The target is a DUF2383 domain-containing protein from Burkholderiales.

Target sequence: MDFEKYNRLIAAINDQLETIADMTQAQALTGCANEDNPLFKAAMREHKRLTDAAAKLNDQALRALGINQ

Starting binder sequence: MTLDEMIEILKKMMSIAEEILEEAEKAPNSKTLEGKEFQNKILLFLISAFETLDEIKLAKSKGDDSPETLAKFEKLVAENEKMYDDVIAVKNS

In silico complex, binder last:
Amino acid sequence: MDFEKYNRLIAAINDQLETIADMTQAQALTGCANEDNPLFKAAMREHKRLTDAAAKLNDQALRALGINQ
Amino acid sequence: MTLDEMIEILKKMMSIAEEILEEAEKAPNSKTLEGKEFQNKILLFLISAFETLDEIKLAKSKGDDSPETLAKFEKLVAENEKMYDDVIAVKNS
């Protein structure tokens, strides 16, 4: 496994998650964090896609290190 | 298709997608939700391609180029090409 590229991908995921968290926080502070708000729904969808991808990458890295077989 | 040819295809798509991601991060809409959705689409492709590339490299290191292995990876490469094509389609829209 190329752990340098793995680390860059994880860092990129975390940067995007931080941005999405900022968006949803602003929506919550203005009372717009609900399923009738298409901006909130899109942000929650992207957050789930990225967290699922990060979990998959982490599992792959743990298998490569012999920790989670 | 050979394992080496599959590796080169994935590397080429990843290299182009990395350039598109860099451009998308600098675009006028880069901080809008639409801009972030496109950046995430590129990133999700890069993650999938990285996973597939790592698996192909592992099979190559074991000398496993059986017809069954080649068919499996050709399917995964085709799935990655479909994701890549969607990135290109959104970029050009």
């Amino acid at each position: 496994m190329d752990f340098e590229k793995y680390n860059r991908l994880i860092a990129a995921i975390n940067d995007q998650l931080e941005t999405i968290a900022d968006m949803t926080q602003a929506q919550a502070l203005t009372g717009c964090a609900n399923e009738d708000n298409p901006l909130f729904k899109a942000a929650m969808r992207e957050h789930k896609r990225l967290t699922d991808a990060a979990a998959k990458l982490n599992d792959q890295a743990l298998r490569a290190l012999g920790i989670n077989q | 298709m050979t394992l080496d040819e599959m590796i080169e295809i994935l590397k080429k798509m990843m290299s182009i997608a990395e350039e598109i991601l860099e451009e998308a991060e600098k675009a006028p809409n880069s901080k809008t939700l639409e801009g972030k959705e496109f950046q995430n689409k590129i990133l999700l492709f890069l993650i999938s391609a990285f996973e597939t590339l790592d698996e192909i490299k592992l099979a190559k290191s074991k000398g496993d180029d059986s017809p069954e292995t080649l068919a499996k990876f050709e399917k995964l490469v085709a799935e990655n090409e479909k994701m890549y094509d969607d990135v290109i389609a959104v970029k050009n829209s």

All structures and effects on binding described here are computed predictions, not measurements.

Trial 1 makes the edit K57E in the starting binder, which seems to help predicted binding. The position lies in the binder's second helix, and neither lysine nor glutamate keeps a steady contact with the target, so contacts do not explain the gain. The charge reversal may act through longer-range electrostatics or through the binder's own helix. K57E is kept, and this design becomes the current lead.

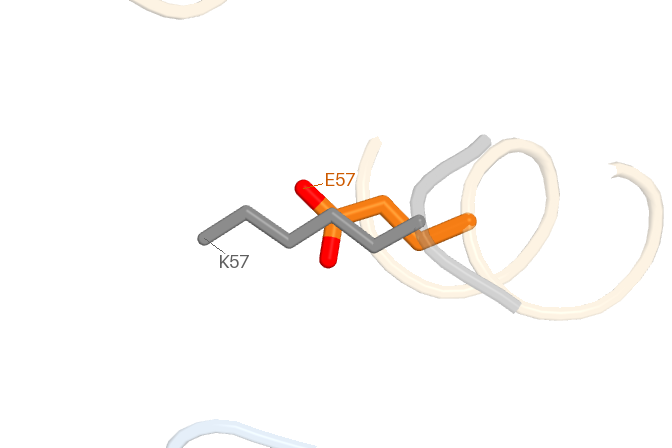
K57E, with no target residue near enough to draw; close-ups show the old side chain in gray, the new one in orange and target residues in blue. Here and below, any dashes link polar atoms that lie close in one sampled model; only those that persist from model to model count as bonds in the text.

In trial 2, F50E is predicted to leave the binder holding the target less tightly than the current lead does. In the second helix, the binder's F50 rests against target M1, D2, K5, Y6, L9 and L57. Glutamate retains M1, reaches Q60 and forms a salt bridge with K5, but gives up the rest, and the binder shifts on the target. A new charge pair apparently cannot replace an aromatic ring on this largely nonpolar patch. The edit is dropped.

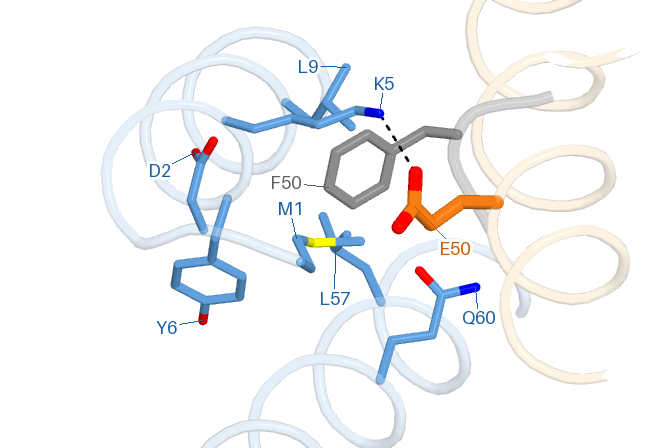
F50E, with target M1, D2, K5, Y6, L9, L57 and Q60.

Trial 3 tests D54E, and the expected effect on affinity is strongly detrimental. One turn beyond F50, the binder's D54 touches target M1 and hydrogen-bonds to Q60. Glutamate still touches both but loses the hydrogen bond, and the binder's F50 parts from target D2. Since the charge is unchanged, the extra methylene group probably carries the carboxylate out of position. D54 stays.

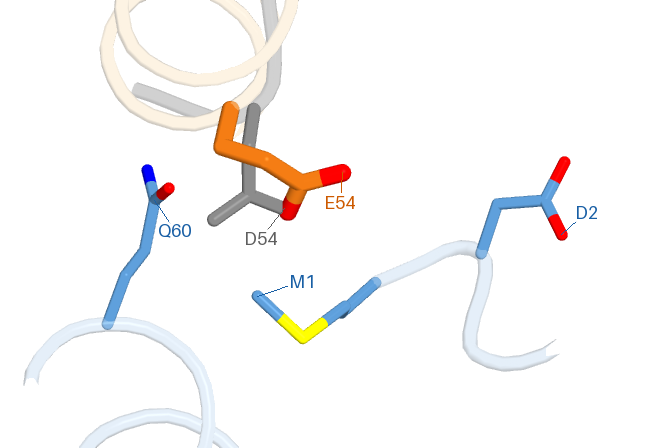
D54E, with target M1, D2 and Q60.

Trial 4 introduces L43V, which seems to hurt binding in the model. The binder's L43, in the second helix, sits against target A12 and I13, whereas valine only grazes these residues, L9 and Q16. The binder's N40 also loses its hydrogen bond to target Q16 and its contact with L50. The likely reading is that leucine's reach is needed to meet this nonpolar stretch of the target helix. L43 is retained.

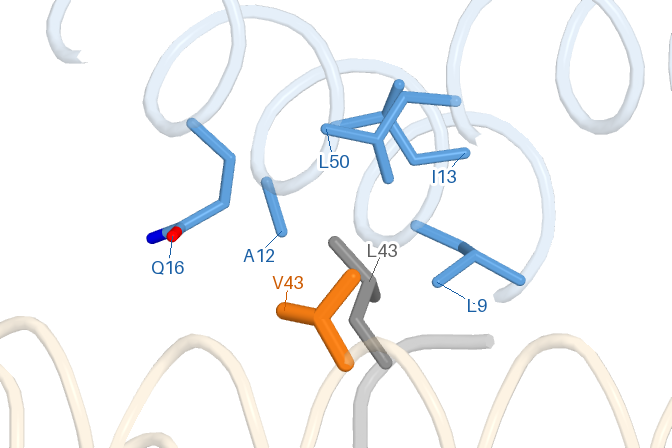
L43V, with target L9, A12, I13, Q16 and L50.

In trial 5, I47Y is predicted to leave the binder attached far less tightly. The binder's I47 lies between L43 and F50 on the same helical face and meets target I13, A53 and L57. Tyrosine keeps A53 and L57 but exchanges I13 for K56, while the binder's L43 loses target I13 and its F50 loses D2. The ring is probably too bulky for this central site and unsettles the residues on either side. The edit is discarded.

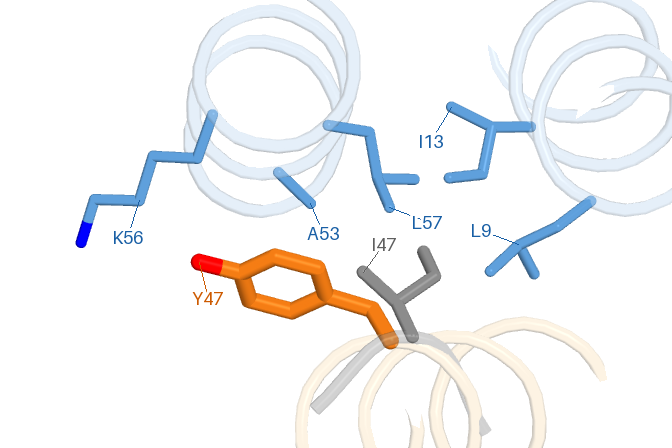
I47Y, with target L9, I13, A53, K56 and L57.

Trial 6 combines L33K+F50Y, with a strongly detrimental effect on computed affinity. The binder's L33, early in the second helix, covers target M23 and L39, but lysine finds no stable partner there. Tyrosine at binder position 50 holds only target M1 and L9 from the broad patch that phenylalanine covers. Both edits add polarity at nonpolar contacts, which plausibly explains the loss, although their shares cannot be separated. Neither is kept.

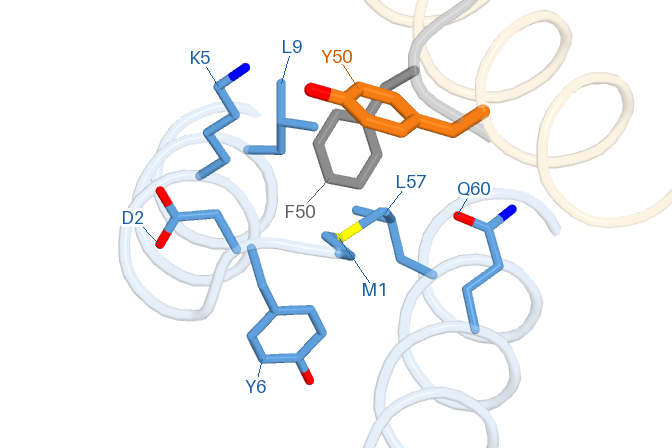
F50Y, with target M1, D2, K5, Y6, L9, L57 and Q60.

Trial 7 applies I47A+F50H, a pair that seems to weaken modelled binding. Alanine at binder position 47 stays near target A53 and L57 but no longer reaches I13. Histidine keeps target M1, Y6 and L57 while losing D2, K5 and L9, and the binder settles in a shifted position. Together the edits remove much nonpolar surface from the middle of the interface, a likely cause that cannot be assigned to either alone. The current lead is unchanged.

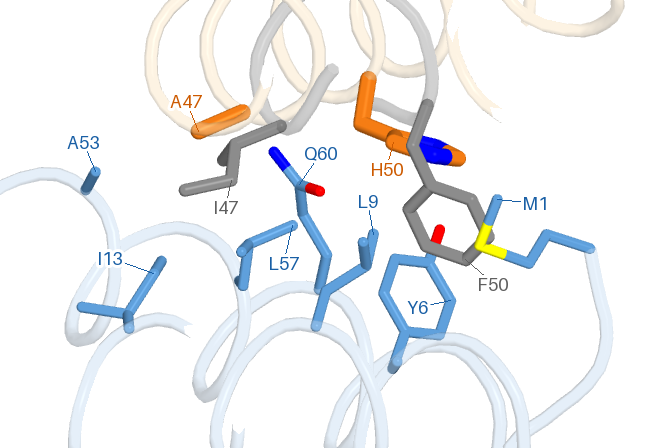
I47A+F50H, with target M1, Y6, L9, I13, A53, L57 and Q60.

In trial 8, I47V is expected to leave the binder gripping the target more tightly. Valine keeps the contact with target L57 but loses those with I13 and A53, and a few contacts elsewhere lapse too, so the contacts do not account for the improvement. Given the result with tyrosine, one inference is that space here is limited and a slightly smaller branched side chain lets the helices settle more comfortably. I47V joins K57E in the current lead.

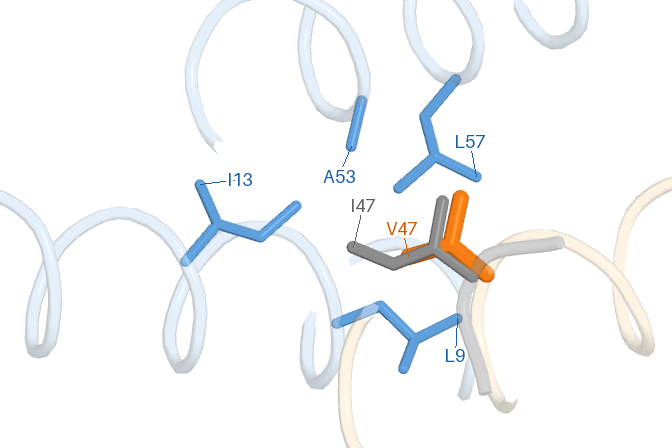
I47V, with target L9, I13, A53 and L57.

Trial 9 tests E51P, and the predicted effect on affinity is severely detrimental. The binder's E51 touches target Q60 and makes a backbone hydrogen bond with it. Proline preserves the touch but not the bond, and the binder's L43 loses target I13. Proline lacks the amide hydrogen that a helix needs, so it probably distorts the second helix right beside F50. The edit is not carried forward.

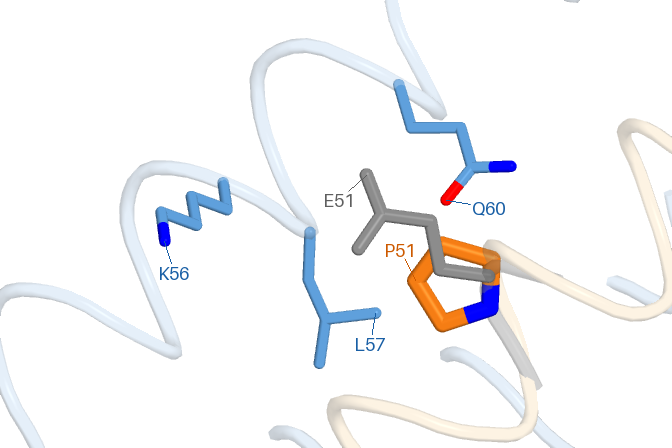
E51P, with target K56, L57 and Q60.

Trial 10 makes K36V+E37M, which seems to strengthen predicted binding. Both positions lie early in the binder's second helix. K36 touches target T19, whereas valine meets the nonpolar I20 and M23. The binder's E37 sits close to the like charge of target E46, and methionine keeps that contact without the repulsion. Binder L33 also gains target A42, and binder Q39 gains Q16. Better nonpolar contact and relief of a charge conflict are both plausible causes, and neither edit is tested alone. Both enter the current lead.

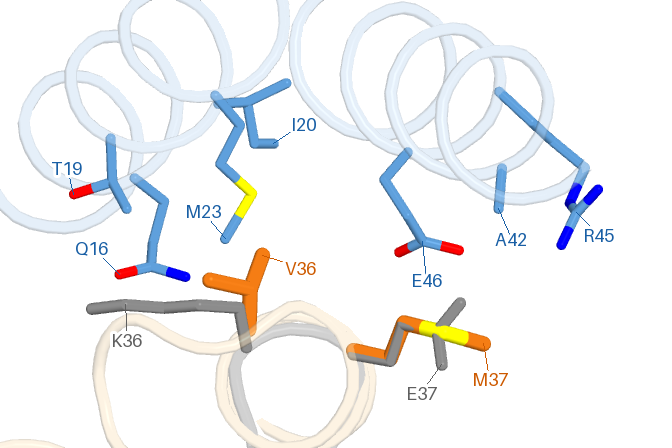
K36V+E37M, with target Q16, T19, I20, M23, A42, R45 and E46.

In trial 11, Q39F+D54L is expected to leave the binder holding on less tightly. Phenylalanine at binder position 39 lies against target Q16, as glutamine does, and finds no new partner. Leucine at position 54 still touches target M1 and Q60, but cannot make aspartate's hydrogen bonds to the M1 backbone and to Q60. The binder's F50 again loses target D2. The resemblance to D54E points toward position 54, though Q39F may contribute. Both edits are dropped.

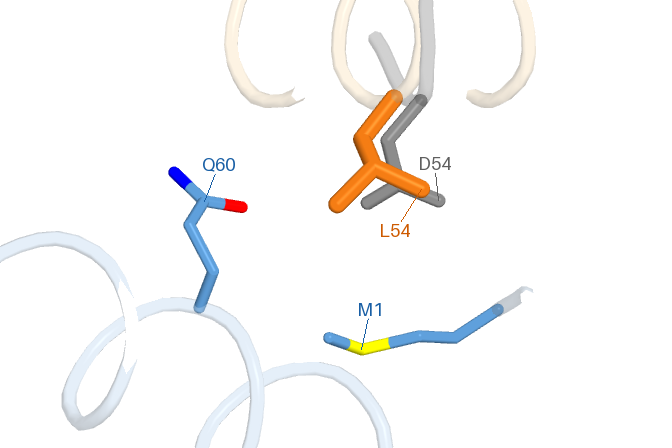
D54L, with target M1 and Q60.

Trial 12 introduces N40L, with a strongly detrimental effect on modelled affinity. In the current lead, the binder's N40, midway along the contact face of the second helix, hydrogen-bonds to target Q16 and E46 and touches L50. Leucine stays against E46 and L50 but makes neither bond. Although similar in size, it probably covers polar target groups without offering them a partner. The edit is rejected.

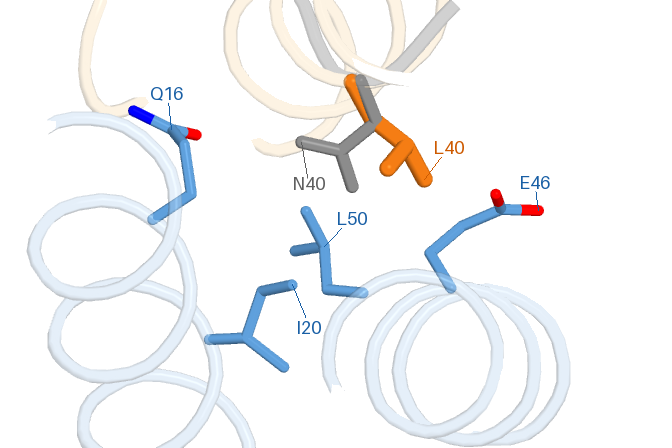
N40L, with target Q16, I20, E46 and L50.

Trial 13 pairs I16V+L44E, which seems not to matter for predicted binding. Position 16, in the binder's first helix, has no lasting target contact with either side chain. The binder's L44 lies against target R49, and glutamate keeps that contact while adding a salt bridge. However, the binder's K41 now sits near the like charge of R49, and its L33 loses target L39. These changes may offset the new bridge, or I16V may hide a benefit. The current lead stays as it is.

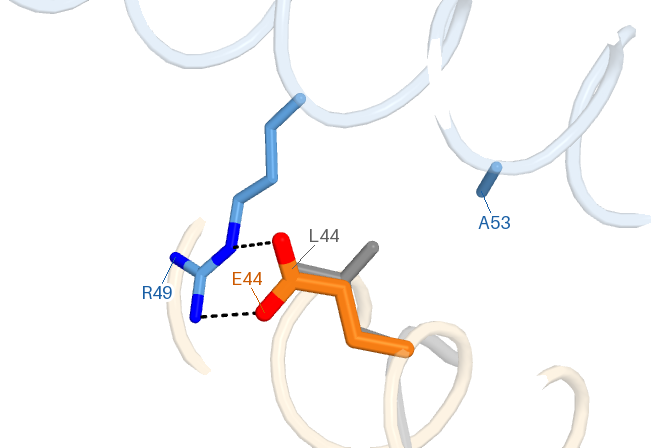
L44E, with target R49 and A53.

In trial 14, N40T+L44E is predicted to leave the binder holding the target more tightly. Threonine at binder position 40 keeps the hydrogen bond to target E46 and the contact with L50, and also touches R49. It gives up the bond to target Q16, which the binder's Q39 now supplies. Glutamate at position 44 again forms a salt bridge with target R49, and the binder's V36 gains T19 and E46. The neutral outcome of trial 13 suggests that threonine matters, alone or together with glutamate, but no variant isolates it. Both edits pass into the current lead.

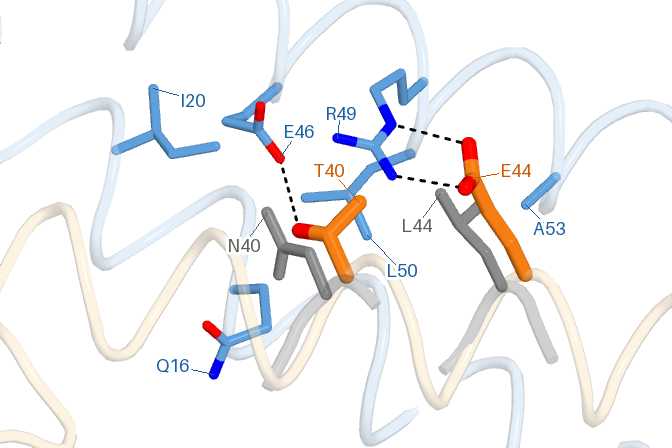
N40T+L44E, with target Q16, I20, E46, R49, L50 and A53.

Trial 15 tests E51Q, and essentially no effect on affinity is expected. In the current lead, the binder's E51 touches target Q60 and forms a salt bridge with R63. Glutamine keeps the former and loses the latter. The bridge therefore appears to add little, and the loss with proline more likely reflects the backbone than the missing charge. E51 is retained.

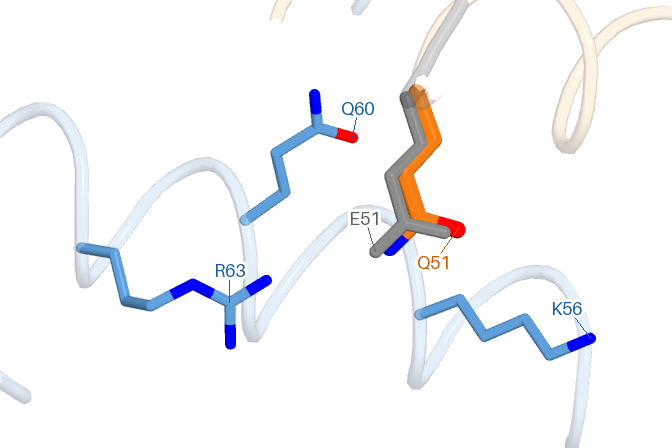
E51Q, with target K56, Q60 and R63.

Trial 16 makes T40Q+F50Q, which seems to hurt computed binding. Glutamine at binder position 40 still touches target R49 and L50, but hydrogen-bonds to the R49 backbone instead of E46. At position 50, glutamine holds only target M1 and Q60, losing D2, K5, Y6, L9 and L57. A new salt bridge between binder E25 and target R8 apparently does not compensate. Either edit could be responsible, as both give up contacts that are also lost in earlier unfavorable trials. Neither is kept.

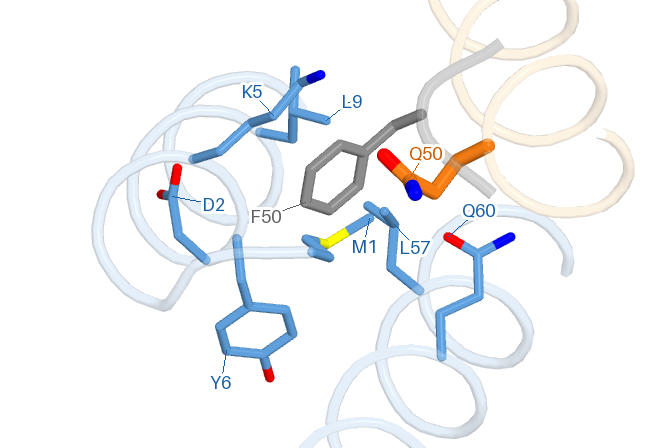
F50Q, with target M1, D2, K5, Y6, L9, L57 and Q60.

The best design overall is that of trial 14, which carries K36V+E37M+N40T+L44E+I47V+K57E. It is predicted to bind far better than the starting binder, and its interface is modelled with confidence.

Final binder sequence: MTLDEMIEILKKMMSIAEEILEEAEKAPNSKTLEGVMFQTKILEFLVSAFETLDEIELAKSKGDDSPETLAKFEKLVAENEKMYDDVIAVKNS

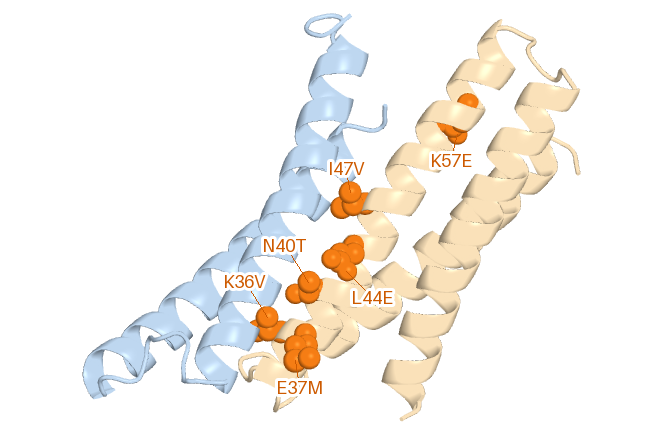
The final complex, with the target in pale blue, the binder in pale orange and the side chains that differ from the start as orange spheres.

For this target, the predictions favor a binder that presents one unbroken helix with a mostly nonpolar face and a few well-placed polar groups, supported by M14 and E18 of its first helix at target K5. At the center, they favor phenylalanine at binder position 50 against target M1, Y6, L9 and L57, leucine at 43 against A12 and I13, and a compact valine at 47 near A53 and L57. Toward the start of the helix, nonpolar residues at binder positions 33, 36 and 37 are preferred, with valine at 36 meeting target I20 and M23, although these are tested only in paired edits.

The favored polar groups are short: aspartate at binder position 54 for the target's M1 backbone and Q60, and a small hydrogen-bonding side chain at 40 for E46, best as threonine alongside glutamate at 44 facing target R49. Binder position 51 accepts glutamate or glutamine, and glutamate is preferred to lysine at 57 despite making no steady contact. The predictions argue against a more polar residue at binder position 50, a large ring at 47, a shorter side chain at 43, leucine at 40, a longer or nonpolar residue at 54, proline within the helix, and probably a negative charge at 37 beside target E46. A new salt bridge alone is no assurance of better predicted binding.